# Editing an antibody Fv against truncated hemoglobin GlbO

The target was the bacterial group 2 truncated hemoglobin GlbO: MSNMDEHEIGQLIGEEGFTKMVAAFYQKVKTDDLIGAMYPQDDWAGSEERLREFLIFRFGGSDRYLQKRGHPRLRMRHAPFKIGQAERDRWLKLMNEAMEDVPLDPLAQQHLIAFFTNVADFMRNVDE

The starting Fv, numbered sequentially along each chain, was: VH: QVQLQESGPGLVKPSQTLSLTCSFSGFPFNSNDIFLGWIRQPSGKGLEWLAYIAVSDAKFYNPSLKSRLTISKDTSKNQVSLKITSVTAADTAVYFCARLTRDDFDYWGQGTLVTVSS VL: DIQMTQSTSSLSASVGDRVTITCRASQRIDGLLAWYQQKPGKAVKLLIYYAKKLQSGVPSRFSGSGSGTDYTLTISSLQQEDFATYFCQQDGVLGITFGQGTKLEIK

A model of the two together, with the target as the first chain:
Amino acid sequence: MSNMDEHEIGQLIGEEGFTKMVAAFYQKVKTDDLIGAMYPQDDWAGSEERLREFLIFRFGGSDRYLQKRGHPRLRMRHAPFKIGQAERDRWLKLMNEAMEDVPLDPLAQQHLIAFFTNVADFMRNVDE
Amino acid sequence: QVQLQESGPGLVKPSQTLSLTCSFSGFPFNSNDIFLGWIRQPSGKGLEWLAYIAVSDAKFYNPSLKSRLTISKDTSKNQVSLKITSVTAADTAVYFCARLTRDDFDYWGQGTLVTVSS
Amino acid sequence: DIQMTQSTSSLSASVGDRVTITCRASQRIDGLLAWYQQKPGKAVKLLIYYAKKLQSGVPSRFSGSGSGTDYTLTISSLQQEDFATYFCQQDGVLGITFGQGTKLEIK
């Protein structure tokens, strides 16, 4: 069982760790044929900043995300897009690859895999 | 001005499908900044979120109940509907329609009681 | 999933009293919490969102506070119309959950 709470996991990763991981993820998303088109094509830096700052906030770091954007309301932000099983699976594939490409504490990585799997599954918004 | 009105069967037999309709008025349902959805309250118990739907047809369900729930909308009639399959006595509750915005559930209907007779 | 616990199910008070109702989350929700008022036969009413922000039309005697896992709703001077059941709620990345409610009764 995990002995660490999310704040402790966030400290293991640090702002630098989240920055590197999210940058690696978006390098893969930019060229992805399934989910790449879902992102604003003229604001990749903004998309990267939003995910990075959200993760830092979610894991007990800076609240810059809340100050700038308010309540995350991730389901509302994703409501314009059809997110089914294929989109969920691709998002997770690219994120898991990004985590392998950067230096990341193994316990933190294991926790993040579980976290991202649960969140991605919940964000599916089409029946079946 | 915002109004939400629930309509339901009152009484449903176990194993049947419970169908609910919410009629809404007083606001445009044309932005994904608004979800319409369902919350229930068994007698003497707390509130349980069931599902909500956006104008884009994006649908979100309580994970513990998802296999039994179907939410849908008919924008031409200003209605949102919920179906719950295979009902038991545990589904006896007051069912509320509610509007979710970035400021949480800001408007609720009066609720409609549904009893599952055994 | 995140459980919301209101440790007090019932609370008695008199008009004019200062009343505090508490809510605890099973994990950090960092201020993403709402408070609701429920009276029999009436629509549920949003009082507070983002832990501390007062909904339009709600009297200023209602206030919210707290951070992390522990939150409070305060009624600074209780009025006759405030006797009701109060629920807290979080909306997290894994769904919406409510506390069990605290019934505020007239003494």

All structures and effects on binding described here are computed predictions, not measurements.

1. VH A58W was made on the starting Fv, the first template. This CDR-H2 alanine lay against target A79 and N125. The edit was predicted to hurt binding severely and was discarded. The variant could not be placed reliably on the target, so its contacts were unknown, but an indole ring probably needed far more room than the site offered.

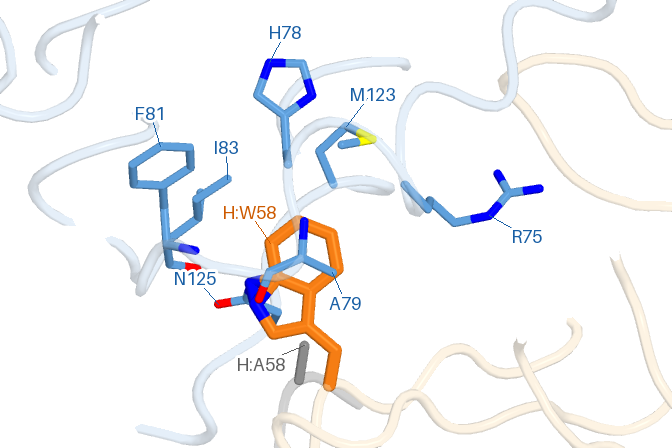
VH A58W near target A79 and N125, with the old side chain gray, the new one orange and target residues blue. The close-ups each come from a single predicted structure, whose polar contacts are dashed; the text counts only contacts that most of the models share.

2. VH F60Y added a hydroxyl to a CDR-H2 ring that rested on target R75, M123 and N125. With this edit applied, predicted binding was enhanced, and the variant became the template. Tyrosine kept the packing and formed hydrogen bonds to target N125 and the R75 backbone. The gain likely came from reaching polar partners without giving up the ring.

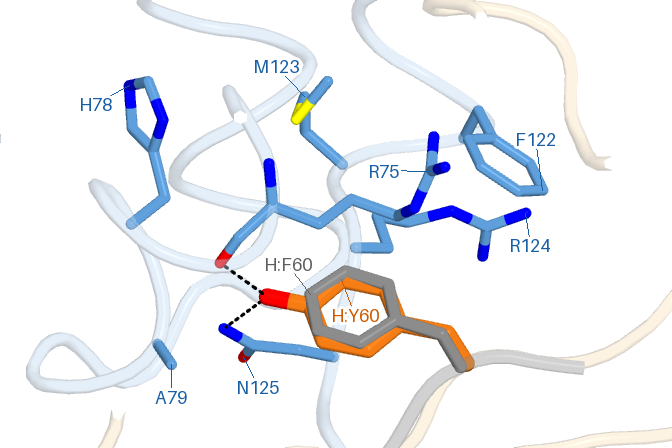
VH F60Y with target R75, M123 and N125.

3. VH A58T put a branched, polar side chain in place of the alanine touching target A79 and N125. The variant appeared to underperform the template in the prediction and was dropped. Threonine kept both contacts and hydrogen-bonded to the target A79 backbone. However, VH K59 lost its backbone hydrogen bond with target N125, while VH N32 and VH W49 parted from target A79 and F122, respectively. Even modest extra bulk may have displaced its neighbors.

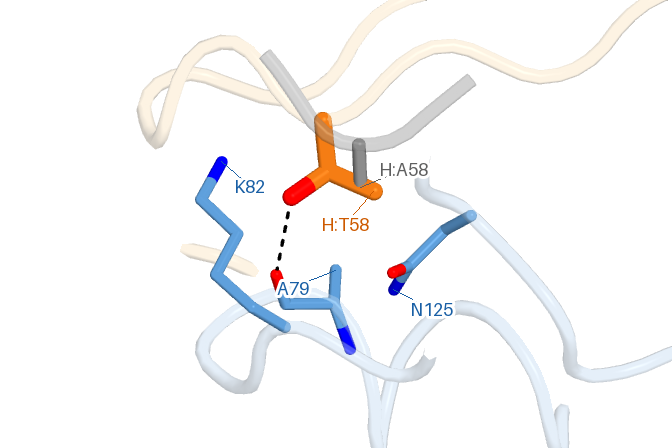
VH A58T with target A79, K82 and N125.

4. VH Y60D replaced the tyrosine that contacted target R75, M123 and N125 with a short acid. Put simply, the Fv was expected to stick far less tightly, so tyrosine stayed. No dependable binding geometry emerged. Aspartate presumably could neither fill the ring's space nor reach the hydroxyl's partners, despite the positive charge nearby.

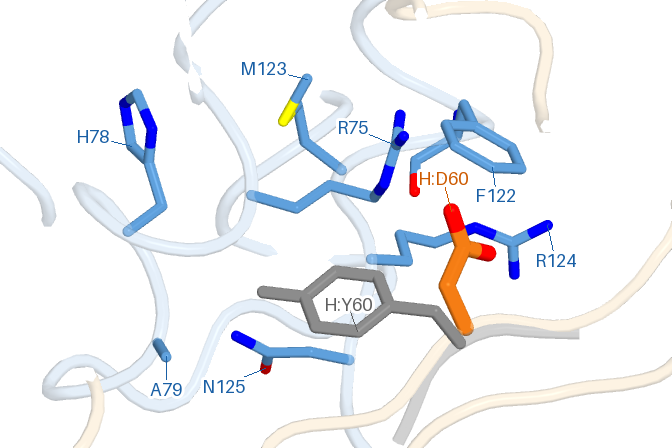
VH Y60D laid onto the template's pose, with target R75, M123 and N125.

5. VH D33E lengthened a CDR-H1 acid that only grazed target M76. The edit neither helped nor hurt computed binding and was not kept. Glutamate made equally little contact, and VL L94 lost touch with target V119. The position seemed too peripheral for an extra methylene to matter.

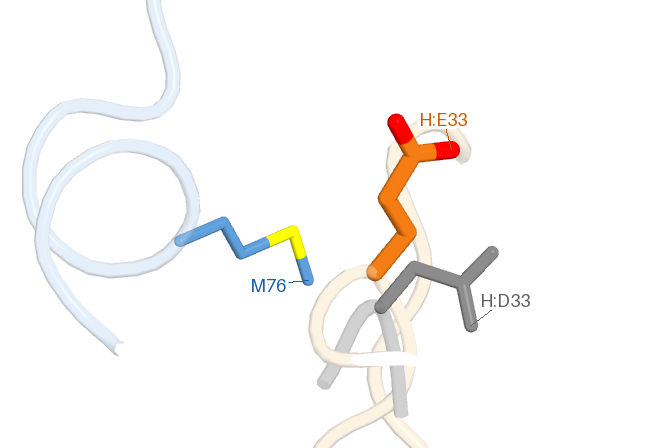
VH D33E beside target M76.

6. VL Q27Y changed a CDR-L1 glutamine that scarcely reached target E6 and R58. With the edit applied, modelled binding was maintained, and the template stood. Tyrosine packed against both residues and hydrogen-bonded to the backbone of target R58 and G60. VL L32 and VL V93 also gained contacts, with target L66 and R75, respectively. The contacts did not explain why this richer interface brought no benefit.

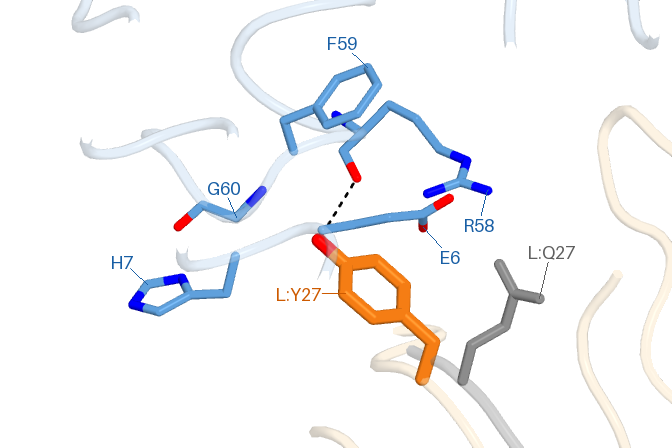
VL Q27Y with target E6, R58 and G60.

7. VL G95K placed a long, positive side chain on a CDR-L3 glycine that brushed target R75 and F122. With lysine in place, the Fv was predicted to match the template, and glycine was retained. Lysine only skimmed target F122, although neighboring VL L94 now lay against that ring. The new side chain was probably accommodated without finding a useful partner.

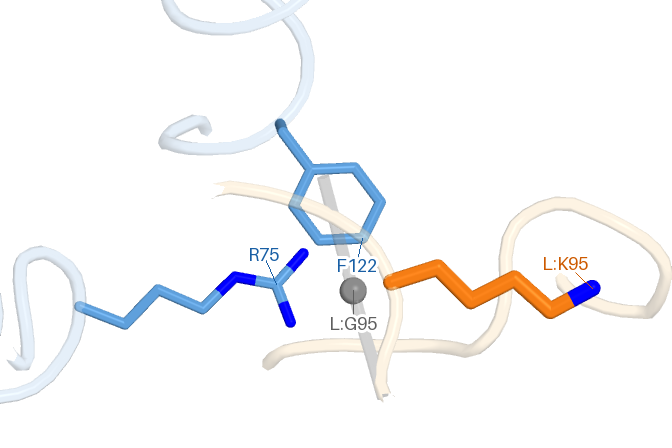
VL G95K near target R75 and F122.

8. VL D30H exchanged a CDR-L1 aspartate resting on target F57 for histidine. The edit was predicted to make the Fv stick more tightly and joined the template. Histidine packed against target F57 and R58 and hydrogen-bonded to E6, while VL R28 gained a hydrogen bond to target H7. Some VH packing on target F122 and M123 was lost. A largely neutral ring plausibly suited the aromatic F57 and acidic E6 better than a carboxylate did.

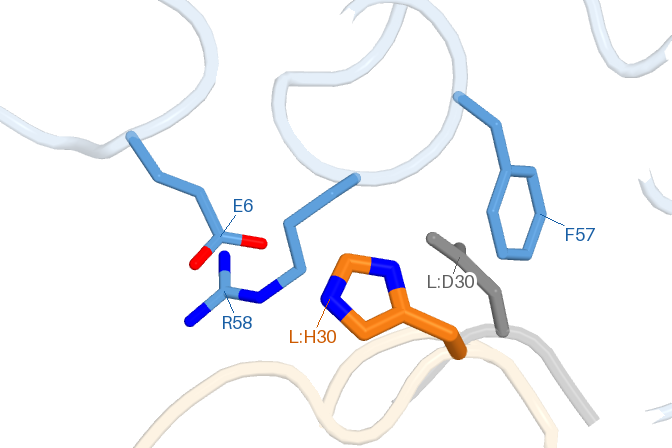
VL D30H with target E6, F57 and R58.

9. VL L32F enlarged a CDR-L1 leucine that, in this template, touched target H71 and P72. The edit helped predicted binding and was carried forward. Phenylalanine held those contacts and also reached target F57 and L66, although VL R28 lost its bond to target H7. The broad ring likely covered this mostly nonpolar patch more fully.

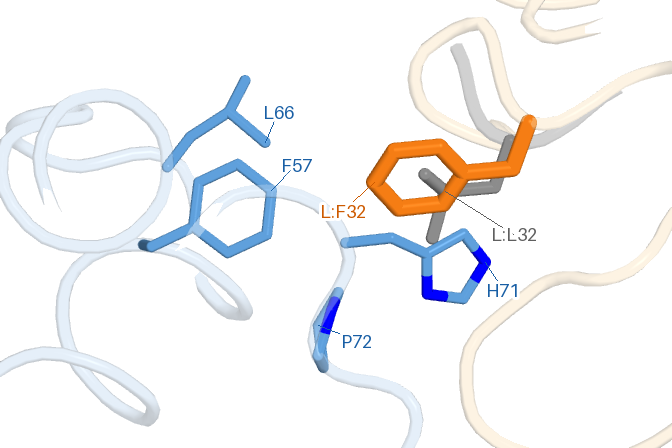
VL L32F with target F57, L66, H71 and P72.

10. VH S56E altered a CDR-H2 serine that hydrogen-bonded to the target A79 backbone. With the edit applied, binding was expected to hold steady, and serine was kept. Glutamate traded the hydrogen bond for packing against target A79 and P80, while VH N32 lost its contact with A79. The gains and losses may have cancelled.

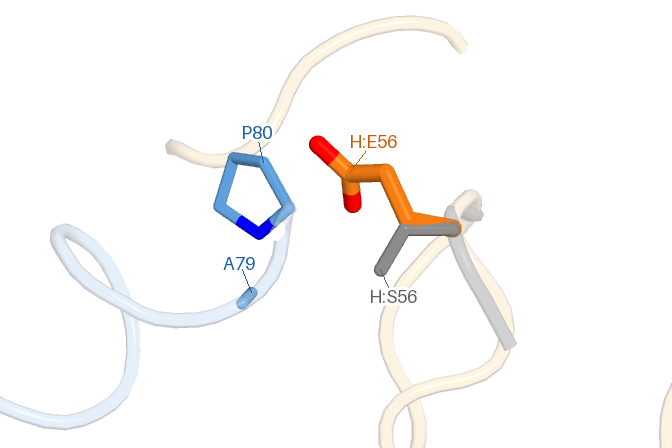
VH S56E beside target A79 and P80.

11. VL V93M extended a CDR-L3 valine that sat against target F54. The modelled variant appeared to match the template and was not adopted. Methionine reached target F57, R58 and P72 as well as F54. The cost of ordering a flexible side chain may have offset the wider contact.

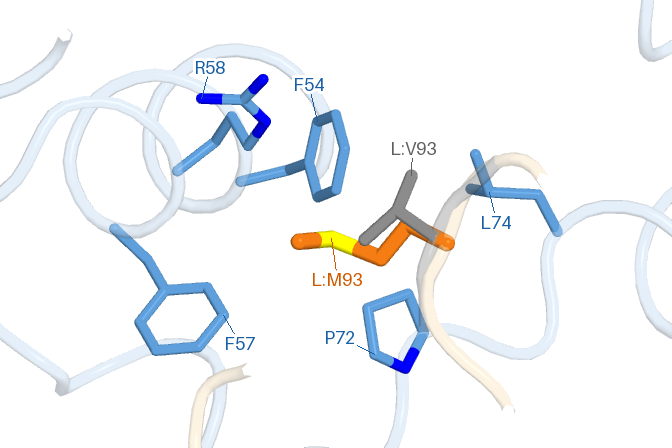
VL V93M with target F54, F57, R58 and P72.

12. VL F32T substituted a small polar residue for the ring spanning target F57, L66, H71 and P72. Put simply, the predicted grip on the target loosened, so phenylalanine stayed. Threonine touched only target H71. Renewed VH contacts with target F122 and N125 apparently did not compensate. Together with the leucine comparison, this suggested that coverage of the patch mattered.

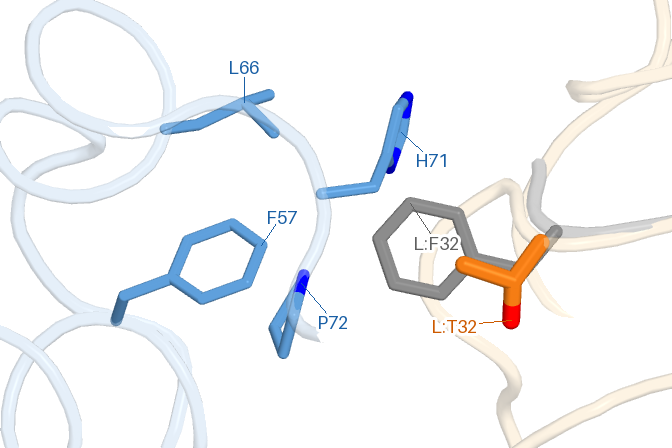
VL F32T with target F57, L66, H71 and P72.

13. VL L94I moved the branch point of a CDR-L3 leucine lying against target N118, V119 and F122. The edit left computed binding about the same and was set aside. Isoleucine contacted only target N118, suggesting that this position's packing on V119 and F122 contributed little.

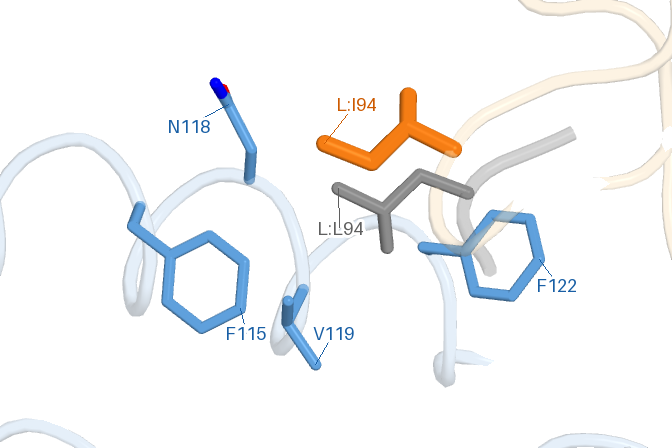
VL L94I with target N118, V119 and F122.

14. VL G92L added a bulky side chain to a CDR-L3 glycine in marginal contact with target H71. With leucine in place, the Fv was predicted to underperform the template, and the edit was rejected. Leucine found no consistent partner on the target, and VL F32 lost contact with target F57. Glycine may have provided space or a loop shape that the VL F32 ring depended on.

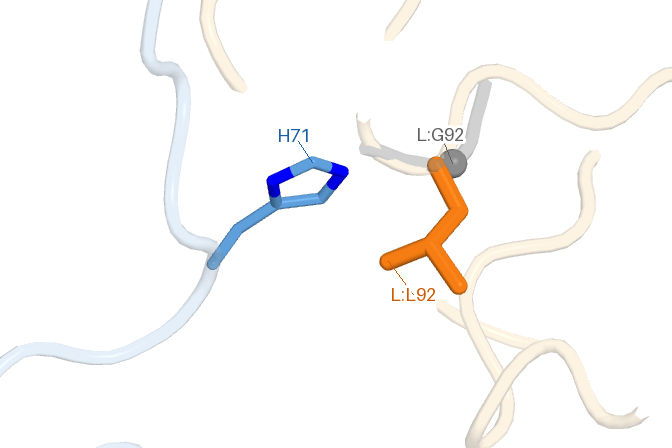
VL G92L near target H71.

The best design carried VH F60Y + VL D30H + VL L32F and was predicted to bind far better than the starting Fv: VH: QVQLQESGPGLVKPSQTLSLTCSFSGFPFNSNDIFLGWIRQPSGKGLEWLAYIAVSDAKYYNPSLKSRLTISKDTSKNQVSLKITSVTAADTAVYFCARLTRDDFDYWGQGTLVTVSS VL: DIQMTQSTSSLSASVGDRVTITCRASQRIHGFLAWYQQKPGKAVKLLIYYAKKLQSGVPSRFSGSGSGTDYTLTISSLQQEDFATYFCQQDGVLGITFGQGTKLEIK

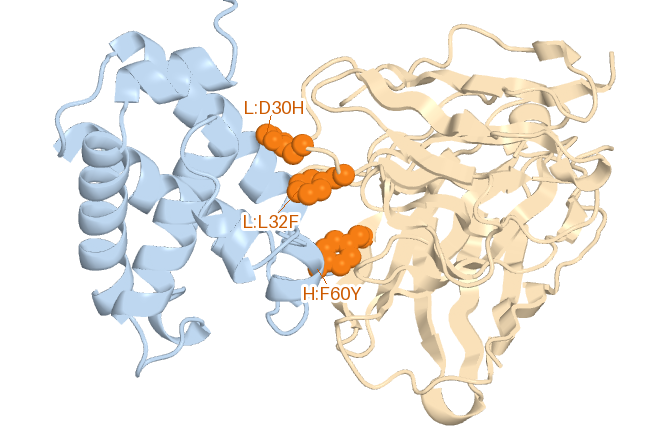
The whole final complex, with the target pale blue, the Fv pale orange and the side chains that differ from the start as orange spheres.

Against GlbO, the predictions favored rings at three positions: tyrosine at VH 60, packing on target R75 and N125 and bonding to the R75 backbone; phenylalanine at VL 32, covering target F57, L66, H71 and P72; and histidine rather than aspartate at VL 30, against target F57. The histidine's hydrogen bond to target E6 did not persist in the best design.

Unedited residues carried much of the remaining modelled interface, although their importance went untested. VH D104 and VL D91 formed salt bridges with target R73, while VH F35, VH Y52 and VH L100 together covered target R75 and M76. VH K59 paired with the target N125 backbone and, with VH Y61, engaged target D127.

The predictions also favored keeping VH A58 and VL G92 small, and disfavored replacing the rings at VH 60 or VL 32 with short polar or charged side chains. Extra contacts alone, as at VL 27 and VL 93, were not enough to improve predicted binding.